The target is a DUF2288 domain-containing protein from Burkholderiales.

Target sequence: MSKLQLTATDILRSRLNQETARLPFAELFRHFAAGSVVLVADGLDLVEVAVQFSQDNKTQVAQWMESGKIARASDQDAQKWVDQAQELWAVVVSPWVLVQENKASA

Starting nanobody, numbered sequentially along the chain: QVQLQESGGGLVQAGGSLRLSCAASGTIFSIINMGWYRQAPGKERELVAGILSSGFTHYADSVKSRFTISRDNAKNTVYLQMNSLKPEDTAVYYCAAFNSDDPGKDYWGQGTQVTVSS

Predicted starting complex, target first:
């Protein structure tokens, strides 16, 4: 548990965690309309996914895409979010906006 | 390069109507997603209504049932019909275009002023 010295990855993780916010779909619309929204499955840690995107870990990202744990958001996803007035957890890793619907038992 | 030109703004009394138009050029309009945004003095730009090339639409809560977004692919134009206007609708209205095949790129018009007097 005790870290006496921060790594560059630790600093990145902390920054991405601080930048993670809950947003209504209206705030996400332009990113969704630009094809930039990536939906992250509830079983993954959104901030850790953002770290791997920031570090350009193509192998890990490809594995998540292939297994269906992440995917570009669909019109069906967007319709559900609008219908349910659902806010999303979101973090930006330009040009992507990574979103997650729920956190397990907040 | 996508270019957008808004028109149809002006001064209107509360309860009145306006129709904004946004003509697009420099792209294949049928694949472009579009939106109307507005910015009032001292406020951040906010989504008013959006329409995807698929026909999916979304409206800000503050304009639902009063505003209607539509597109005419034959005229390369998106419209915003604004009914039952209120003074709080006063803002510069911007048309925006997005291409889902080119993430991170968006295009904006110069804006058209809408002023709703009480």
């Amino acid at each position: 548990m005790s870290k006496l010295q921060l790594t560059a990855t630790d600093i990145l993780r902390s920054r991405l965690n601080q930048e993670t916010a809950r947003l209504p779909f209206a705030e996400l619309f332009r990113h969704f309309a630009a094809g930039s929204v990536v939906l992250v499955a509830d079983g993954l840690d959104l901030v850790e996914v953002a770290v791997q995107f920031s570090q350009d870990n193509k192998t890990q990202v490809a594995q998540w895409m292939e297994s269906g744990k992440i995917a570009r958001a669909s019109d069906q996803d967007a319709q559900k979010w609008v219908d349910q007035a659902q806010e999303l957890w979101a973090v930006v890793v330009s040009p992507w906006v990574l979103v997650q619907e729920n956190k397990a038992s907040a | 390069q996508v270019q957008l030109q808004e028109s149809g703004g002006g001064l209107v009394q509360a309860g009145g109507s306006l129709r904004l138009s946004c003509a697009a050029s420099g792209t294949i309009f049928s694949i472009i997603n579009m939106g109307w945004y507005r910015q009032a003095p001292g406020k951040e730009r906010e989504l008013v209504a959006g329409i995807l090339s698929s026909g999916f639409t979304h409206y800000a809560d503050s304009v639902k049932s009063r505003f209607t977004i539509s597109r005419d692919n034959a005229k390369n134009t998106v419209y915003l019909q604004m009914n039952s206007l209120k003074p709080e609708d006063t803002a510069v209205y911007y048309c925006a275009a997005f291409n889902s095949d080119d993430p991170g790129k968006d295009y904006w018009g110069q804006g058209t002023q809408v002023t709703v007097s009480s």

All structures and binding effects described here are computed predictions, and none comes from a laboratory measurement.

Q: What does L52F, in the binder's CDR2, do to the starting design?

A: It is predicted to diminish binding. The binder's Leu52 rests against target Phe29, Phe32 and Ala33, and phenylalanine reaches the same residues. Nearby, however, binder Phe56 loses its contact with target Phe25. The larger ring probably disturbs its neighbour without finding anything new. The starting design remains the current lead.

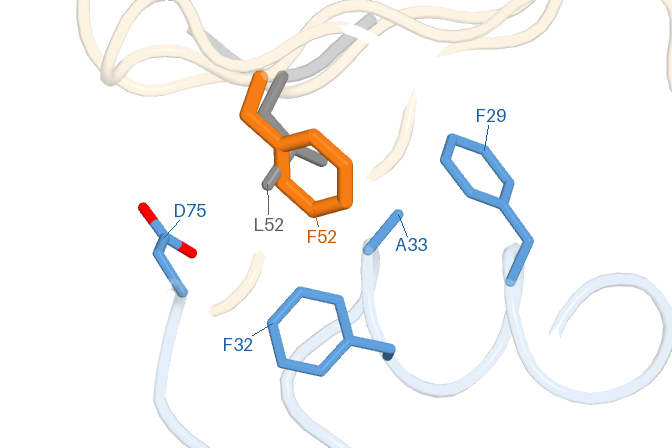
L52F with target Phe29, Phe32, Ala33 and Asp75, showing the old side chain in gray, the new one in orange and target residues in blue. The close-ups each come from a single predicted structure, whose polar contacts are dashed; only those that persist from model to model count as bonds in the text.

Q: How does S54R/F98Y/D102N/P103D, spanning CDR2 and CDR3, fare?

A: This variant is predicted to bind worse and is dropped. Binder Ser54's hydrogen bond to target Asp75 gives way to a glancing arginine contact, and Tyr98 trades target Ala34 for Phe29. Asn102 and Asp103 make no lasting contact, whereas Pro103 lay against target Gly35, Ser36 and Trp96. The backbone of binder Gly104 also loses its hydrogen bond to Ser36. Binder Phe56 picks up target Phe32, but the combined losses seem to outweigh this.

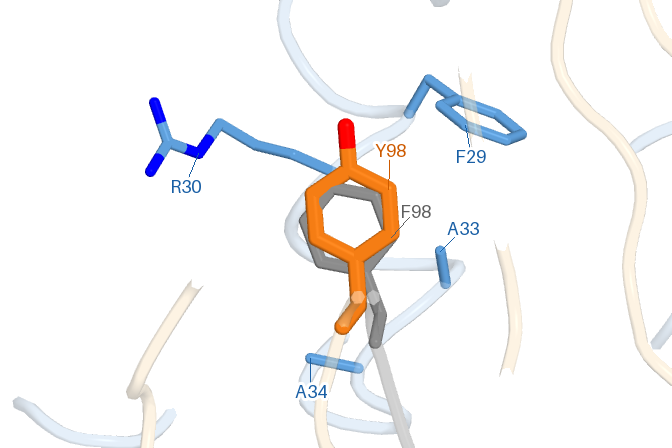
F98Y with target Phe29, Arg30, Ala33 and Ala34.

Q: What happens with G50Y in CDR2?

A: Predicted affinity is far lower, and the binder cannot be placed on the target with confidence. Binder Gly50 only grazes target Phe29. Glycine's lack of a side chain may be what lets that helix come close, leaving no room for a tyrosine ring. Gly50 stays.

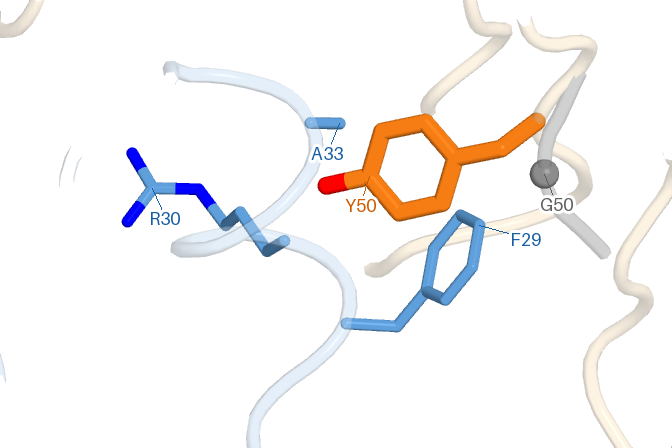
G50Y with target Phe29, Arg30 and Ala33.

Q: What about I51M, one position along?

A: Predicted binding is essentially unchanged. Both isoleucine and methionine merely brush target Phe29, so this side chain probably contributes little to the interface. Binder Phe56 gains a contact with target Val82, to no clear benefit, and the mutation is not kept.

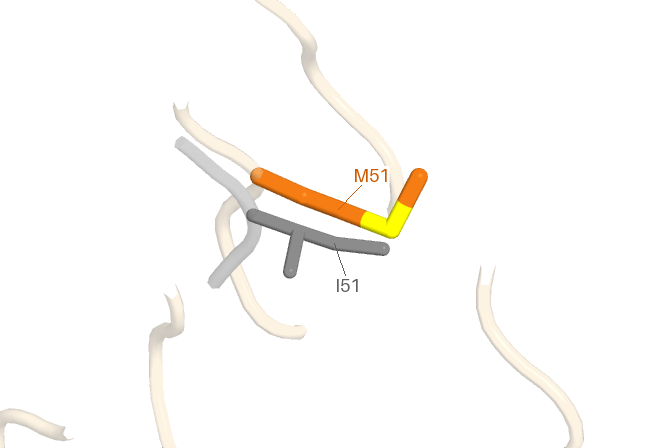
I51M, with no target residue near enough to be drawn.

Q: How does the binder respond to G50Q?

A: It is predicted to bind much worse, with no reliable docking arrangement. Glutamine is flexible and polar, quite unlike the tyrosine tried here, yet the outcome is similar. This suggests that the difficulty is fitting a sizeable side chain next to target Phe29. The current lead keeps its glycine.

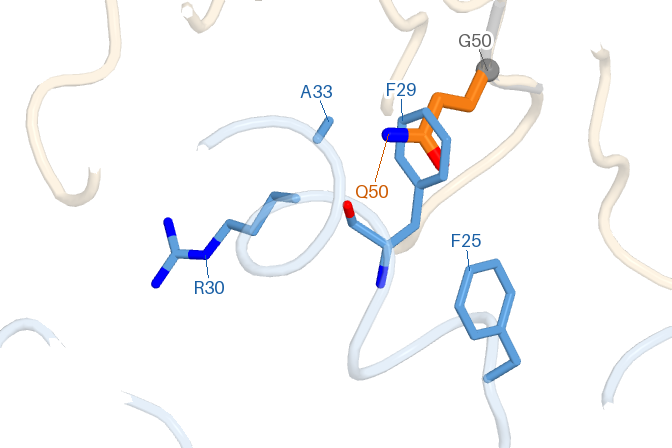
G50Q laid onto the earlier design's pose, with target Phe25, Phe29, Arg30 and Ala33.

Q: What is the effect of P103R in CDR3?

A: Predicted affinity stays about level. Binder Pro103 sits against target Gly35, Ser36 and Trp96, while arginine finds no steady partner. The contacts alone would suggest a loss, so the proline's packing may matter less than it appears to. The mutation is not carried forward.

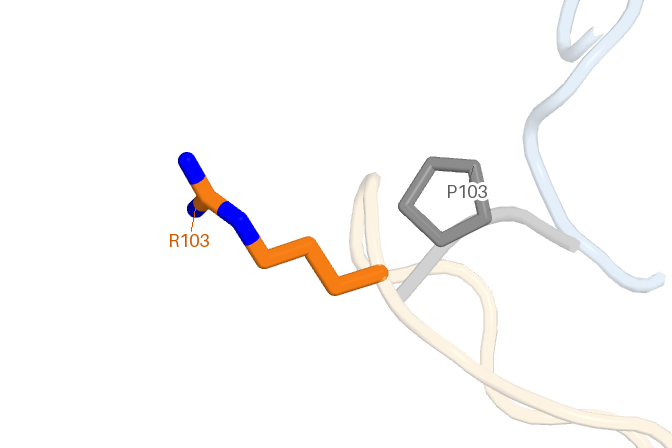
P103R, with the old binder laid onto the new pose and no target residue near enough to be drawn.

Q: What comes of G50D/I51L/S54N/D102W?

A: The set is predicted to diminish binding sharply, and no dependable binding position emerges. In the current lead, binder Gly50 and Ile51 skim target Phe29, Ser54 hydrogen-bonds to Asp75, and Asp102 skims Ala34. Placing a charged group at position 50, beside an aromatic ring, is a plausible cause, though the other mutations may contribute. None is kept.

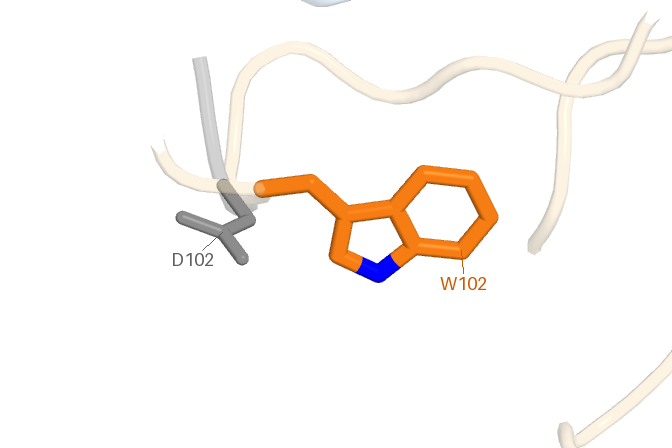
D102W laid onto the earlier design's pose, with no target residue near enough to be drawn.

Q: How does N33S/L52F/F56M/S100I, which alters all three CDRs, turn out?

A: Predicted affinity is much lower, and the binder's placement becomes uncertain. Binder Asn33 had touched target Ala33 and hydrogen-bonded to its backbone, which a shorter serine might not reach. Leu52 and Phe56 had supplied hydrophobic packing on the target's helices, and Ser100 had made only light contacts. L52F is unfavorable alone, but the further drop cannot be assigned to any one mutation. The variant is set aside.

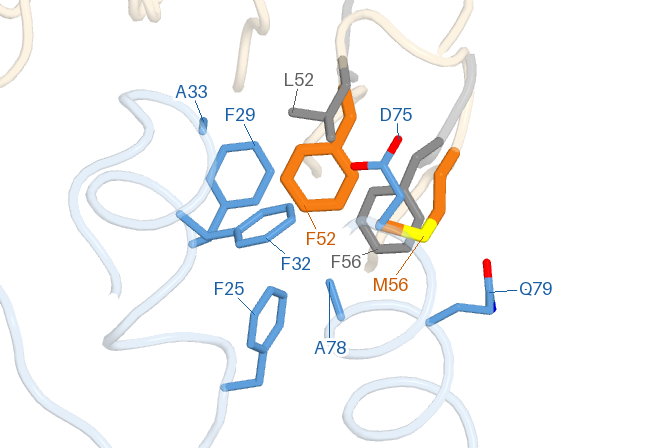
L52F/F56M with target Phe25, Phe29, Phe32, Ala33, Asp75, Ala78 and Gln79.

Q: What does G50P/L52I/N99W/D102Y do?

A: It is predicted to bind far worse, with no trustworthy pose, and is discarded. Proline restricts the binder's backbone at position 50, and isoleucine reshapes the side chain that meets target Phe29, Phe32 and Ala33. In CDR3, large rings replace Asn99 and Asp102, which had only skimmed the target near Ala34. Any of these could upset the fit.

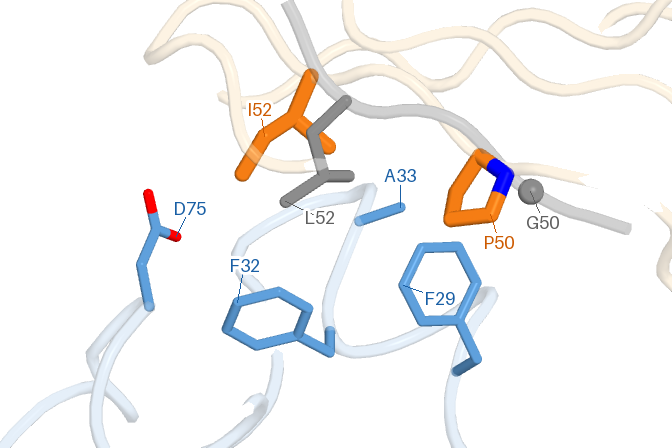
G50P/L52I with target Phe29, Phe32, Ala33 and Asp75.

Q: What follows from D102E in CDR3?

A: This mutation is predicted to boost binding, and the variant becomes the current lead. Glutamate keeps the negative charge on a slightly longer side chain and, like aspartate, only grazes target Ala34. The new contact is next door, where binder Pro103 now also meets target Pro95. The benefit may therefore be indirect, through a small adjustment of the loop.

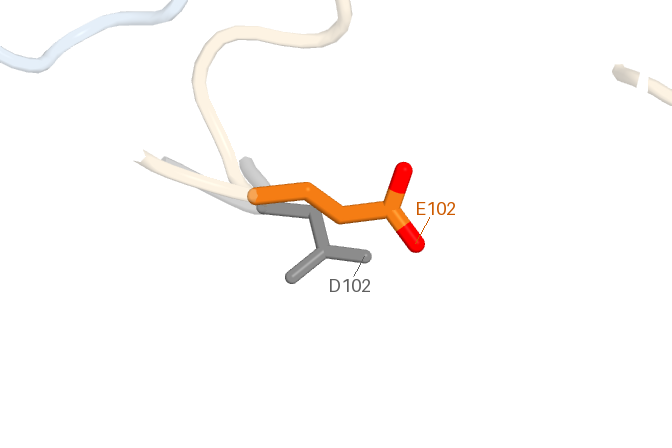
D102E, with no target residue near enough to be drawn.

Q: How does G50S/F56T/S100E/P103L compare with the current lead?

A: Predicted affinity is far lower, and the binder docks differently. Binder Ser50 brushes target Phe29 and Ala33. Thr56 hydrogen-bonds to target Gln79, replacing phenylalanine's packing on Phe25, Ala78 and Gln79. Glu100 lacks the backbone hydrogen bond that Ser100 makes to target Arg72 in the current lead. Leu103 still touches target Trp96 but otherwise moves to Val38, Phe53 and Met65. These new contacts apparently cannot replace the earlier fit, and the variant is dropped.

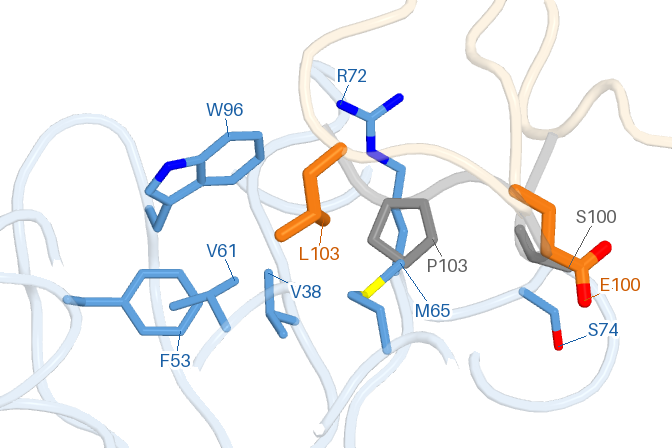
S100E/P103L, with the old binder laid onto the new pose, and target Val38, Phe53, Val61, Met65, Arg72, Ser74 and Trp96.

Q: What is the result of I32L/F56M/D101A/D106E?

A: The variant is predicted to bind better and takes over as the current lead. Binder Glu106 keeps the salt bridge to target Arg30 and adds packing against it, plausibly through its longer side chain. Met56 holds on to target Ala78 and Gln79 but gives up Phe25, and binder Pro103 loses target Ser36. Positions 32 and 101 have no stable target contact before or after. D106E offers the most visible explanation, but its effect is not isolated.

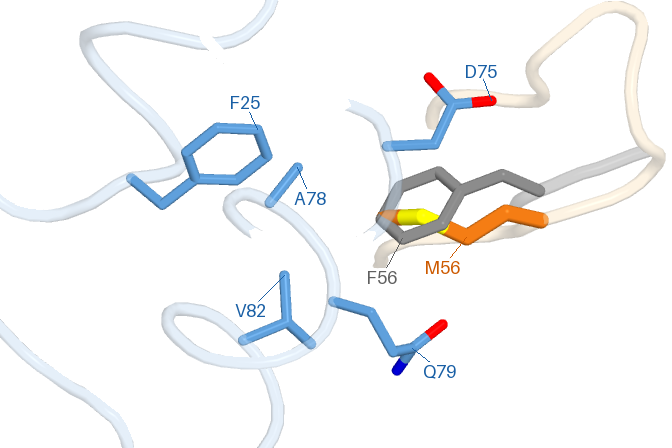
F56M with target Phe25, Asp75, Ala78, Gln79 and Val82.

Q: What happens when CDR3 carries F98L/N99Y/P103I/G104K?

A: Binding is predicted to diminish greatly, and the binder finds no convincing position. The mutations replace binder Phe98, which covers target Arg30, Ala33 and Ala34, and Gly104, whose backbone hydrogen-bonds to Ser36. They also alter Asn99's light touch on those alanines and Pro103's packing on target Trp96. Losing both the ring and the glycine's flexibility could unseat the loop, though the causes cannot be separated. The current lead stands.

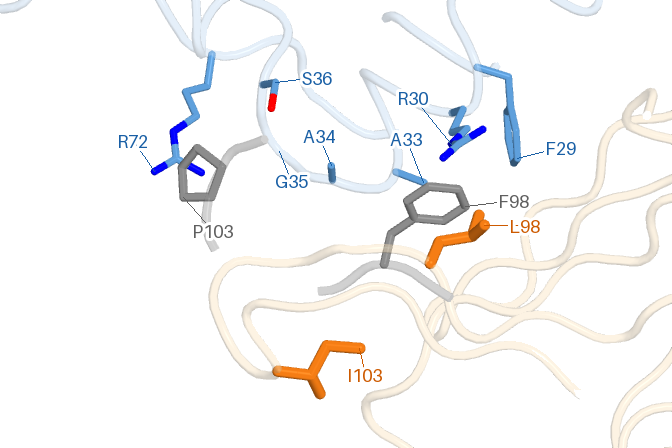
F98L/P103I with target Phe29, Arg30, Ala33, Ala34, Gly35, Ser36 and Arg72.

Q: What does H58F in CDR2 bring?

A: Predicted affinity is higher, making this the current lead. Binder His58 lay against target Phe25 and Val82, and phenylalanine keeps both while reaching Phe29 and Ala78. All of these are nonpolar, so a hydrocarbon ring likely suits the patch better than histidine's polar one. The neighbours adjust too: binder Leu52 and Met56 now touch target Asp75, and Met56 leaves Ala78.

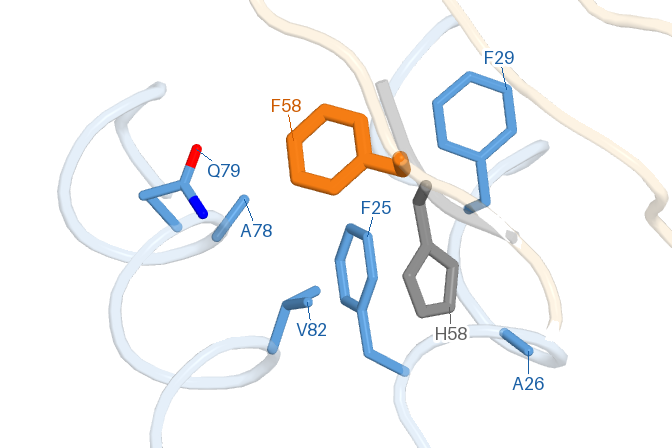
H58F with target Phe25, Ala26, Phe29, Ala78, Gln79 and Val82.

Q: How does S100D in CDR3 fare?

A: It makes no appreciable difference to predicted binding. Serine and aspartate both hydrogen-bond to target Arg72 through the binder's backbone, so the swap leaves that link intact. The added negative charge forms no salt bridge with the arginine, and Ser100 is retained.

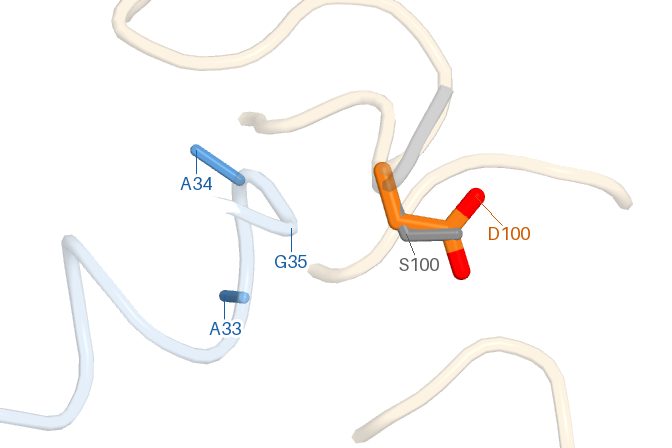
S100D with target Ala33, Ala34 and Gly35.

Q: What is the effect of F98A in CDR3?

A: The variant is predicted to bind much worse. Binder Phe98 spans target Arg30, Ala33 and Ala34, whereas alanine reaches only Ala34. Binder Gly104 gains a backbone-to-backbone hydrogen bond with Ala34, and Pro103 loses target Pro95. The ring appears to fill a space against the helix, and the new bond does not make up for its removal. Phe98 stays.

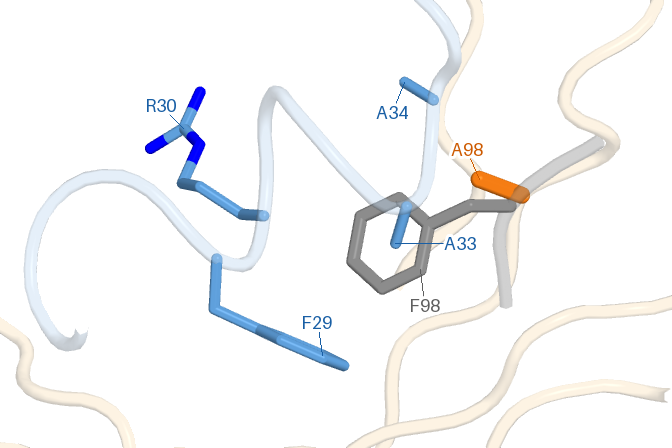
F98A with target Phe29, Arg30, Ala33 and Ala34.

Q: What does S54E in CDR2 do?

A: Predicted affinity is about the same. Binder Ser54 hydrogen-bonds to target Asp75, while glutamate has no persistent contact, perhaps because it turns away from the like charge. That hydrogen bond therefore seems dispensable. The mutation is not adopted.

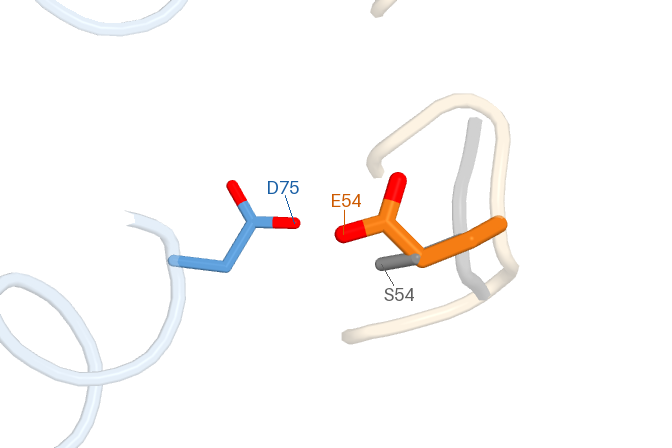
S54E with target Asp75.

The best design overall carries I32L/F56M/H58F/D101A/D102E/D106E. It is predicted to bind far better than the starting nanobody, and its interface is modelled with confidence.

Final sequence: QVQLQESGGGLVQAGGSLRLSCAASGTIFSILNMGWYRQAPGKERELVAGILSSGMTFYADSVKSRFTISRDNAKNTVYLQMNSLKPEDTAVYYCAAFNSAEPGKEYWGQGTQVTVSS

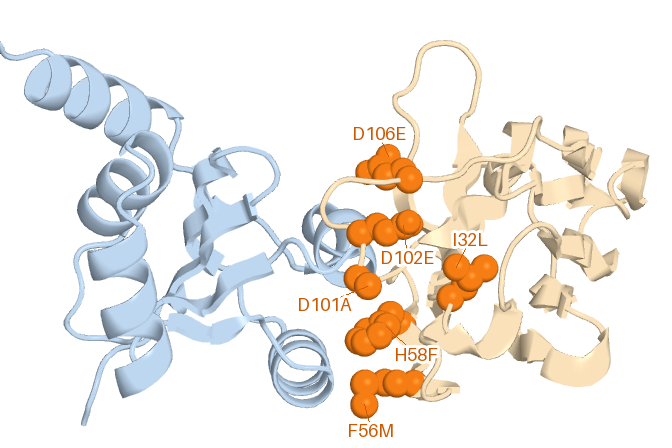
The whole final complex, with the target in pale blue, the binder in pale orange and side chains that differ from the start as orange spheres.

The predictions favor a binder that covers the target's helical face with well-fitted nonpolar side chains. Phenylalanine at binder position 58 suits the patch of target Phe25, Phe29, Ala78 and Val82. Leucine at 52 fits Phe29 and Phe32 better than phenylalanine does, and a large ring at 98 covers Arg30, Ala33 and Ala34. Binder Met56 rests on target Asp75 and Gln79, while framework Leu47 meets Ala26 and Phe29 and framework Tyr37 meets Arg30.

Around this core, the favored design pairs binder Glu106 with target Arg30 and has glutamate at 102, which seems to help indirectly. It keeps hydrogen bonds from binder Asn33 to the backbone of target Ala33, and from the backbones of binder Ser100 and Gly104 to target Arg72 and Ser36. Binder positions 51, 54, 100 and 103 each accept a single tested substitution with little predicted change.

The predictions argue most strongly against shrinking binder Phe98 to alanine or replacing Gly50. Every variant that puts a side chain at position 50, next to target Phe29, is predicted to bind far worse, although only tyrosine and glutamine are tested there alone.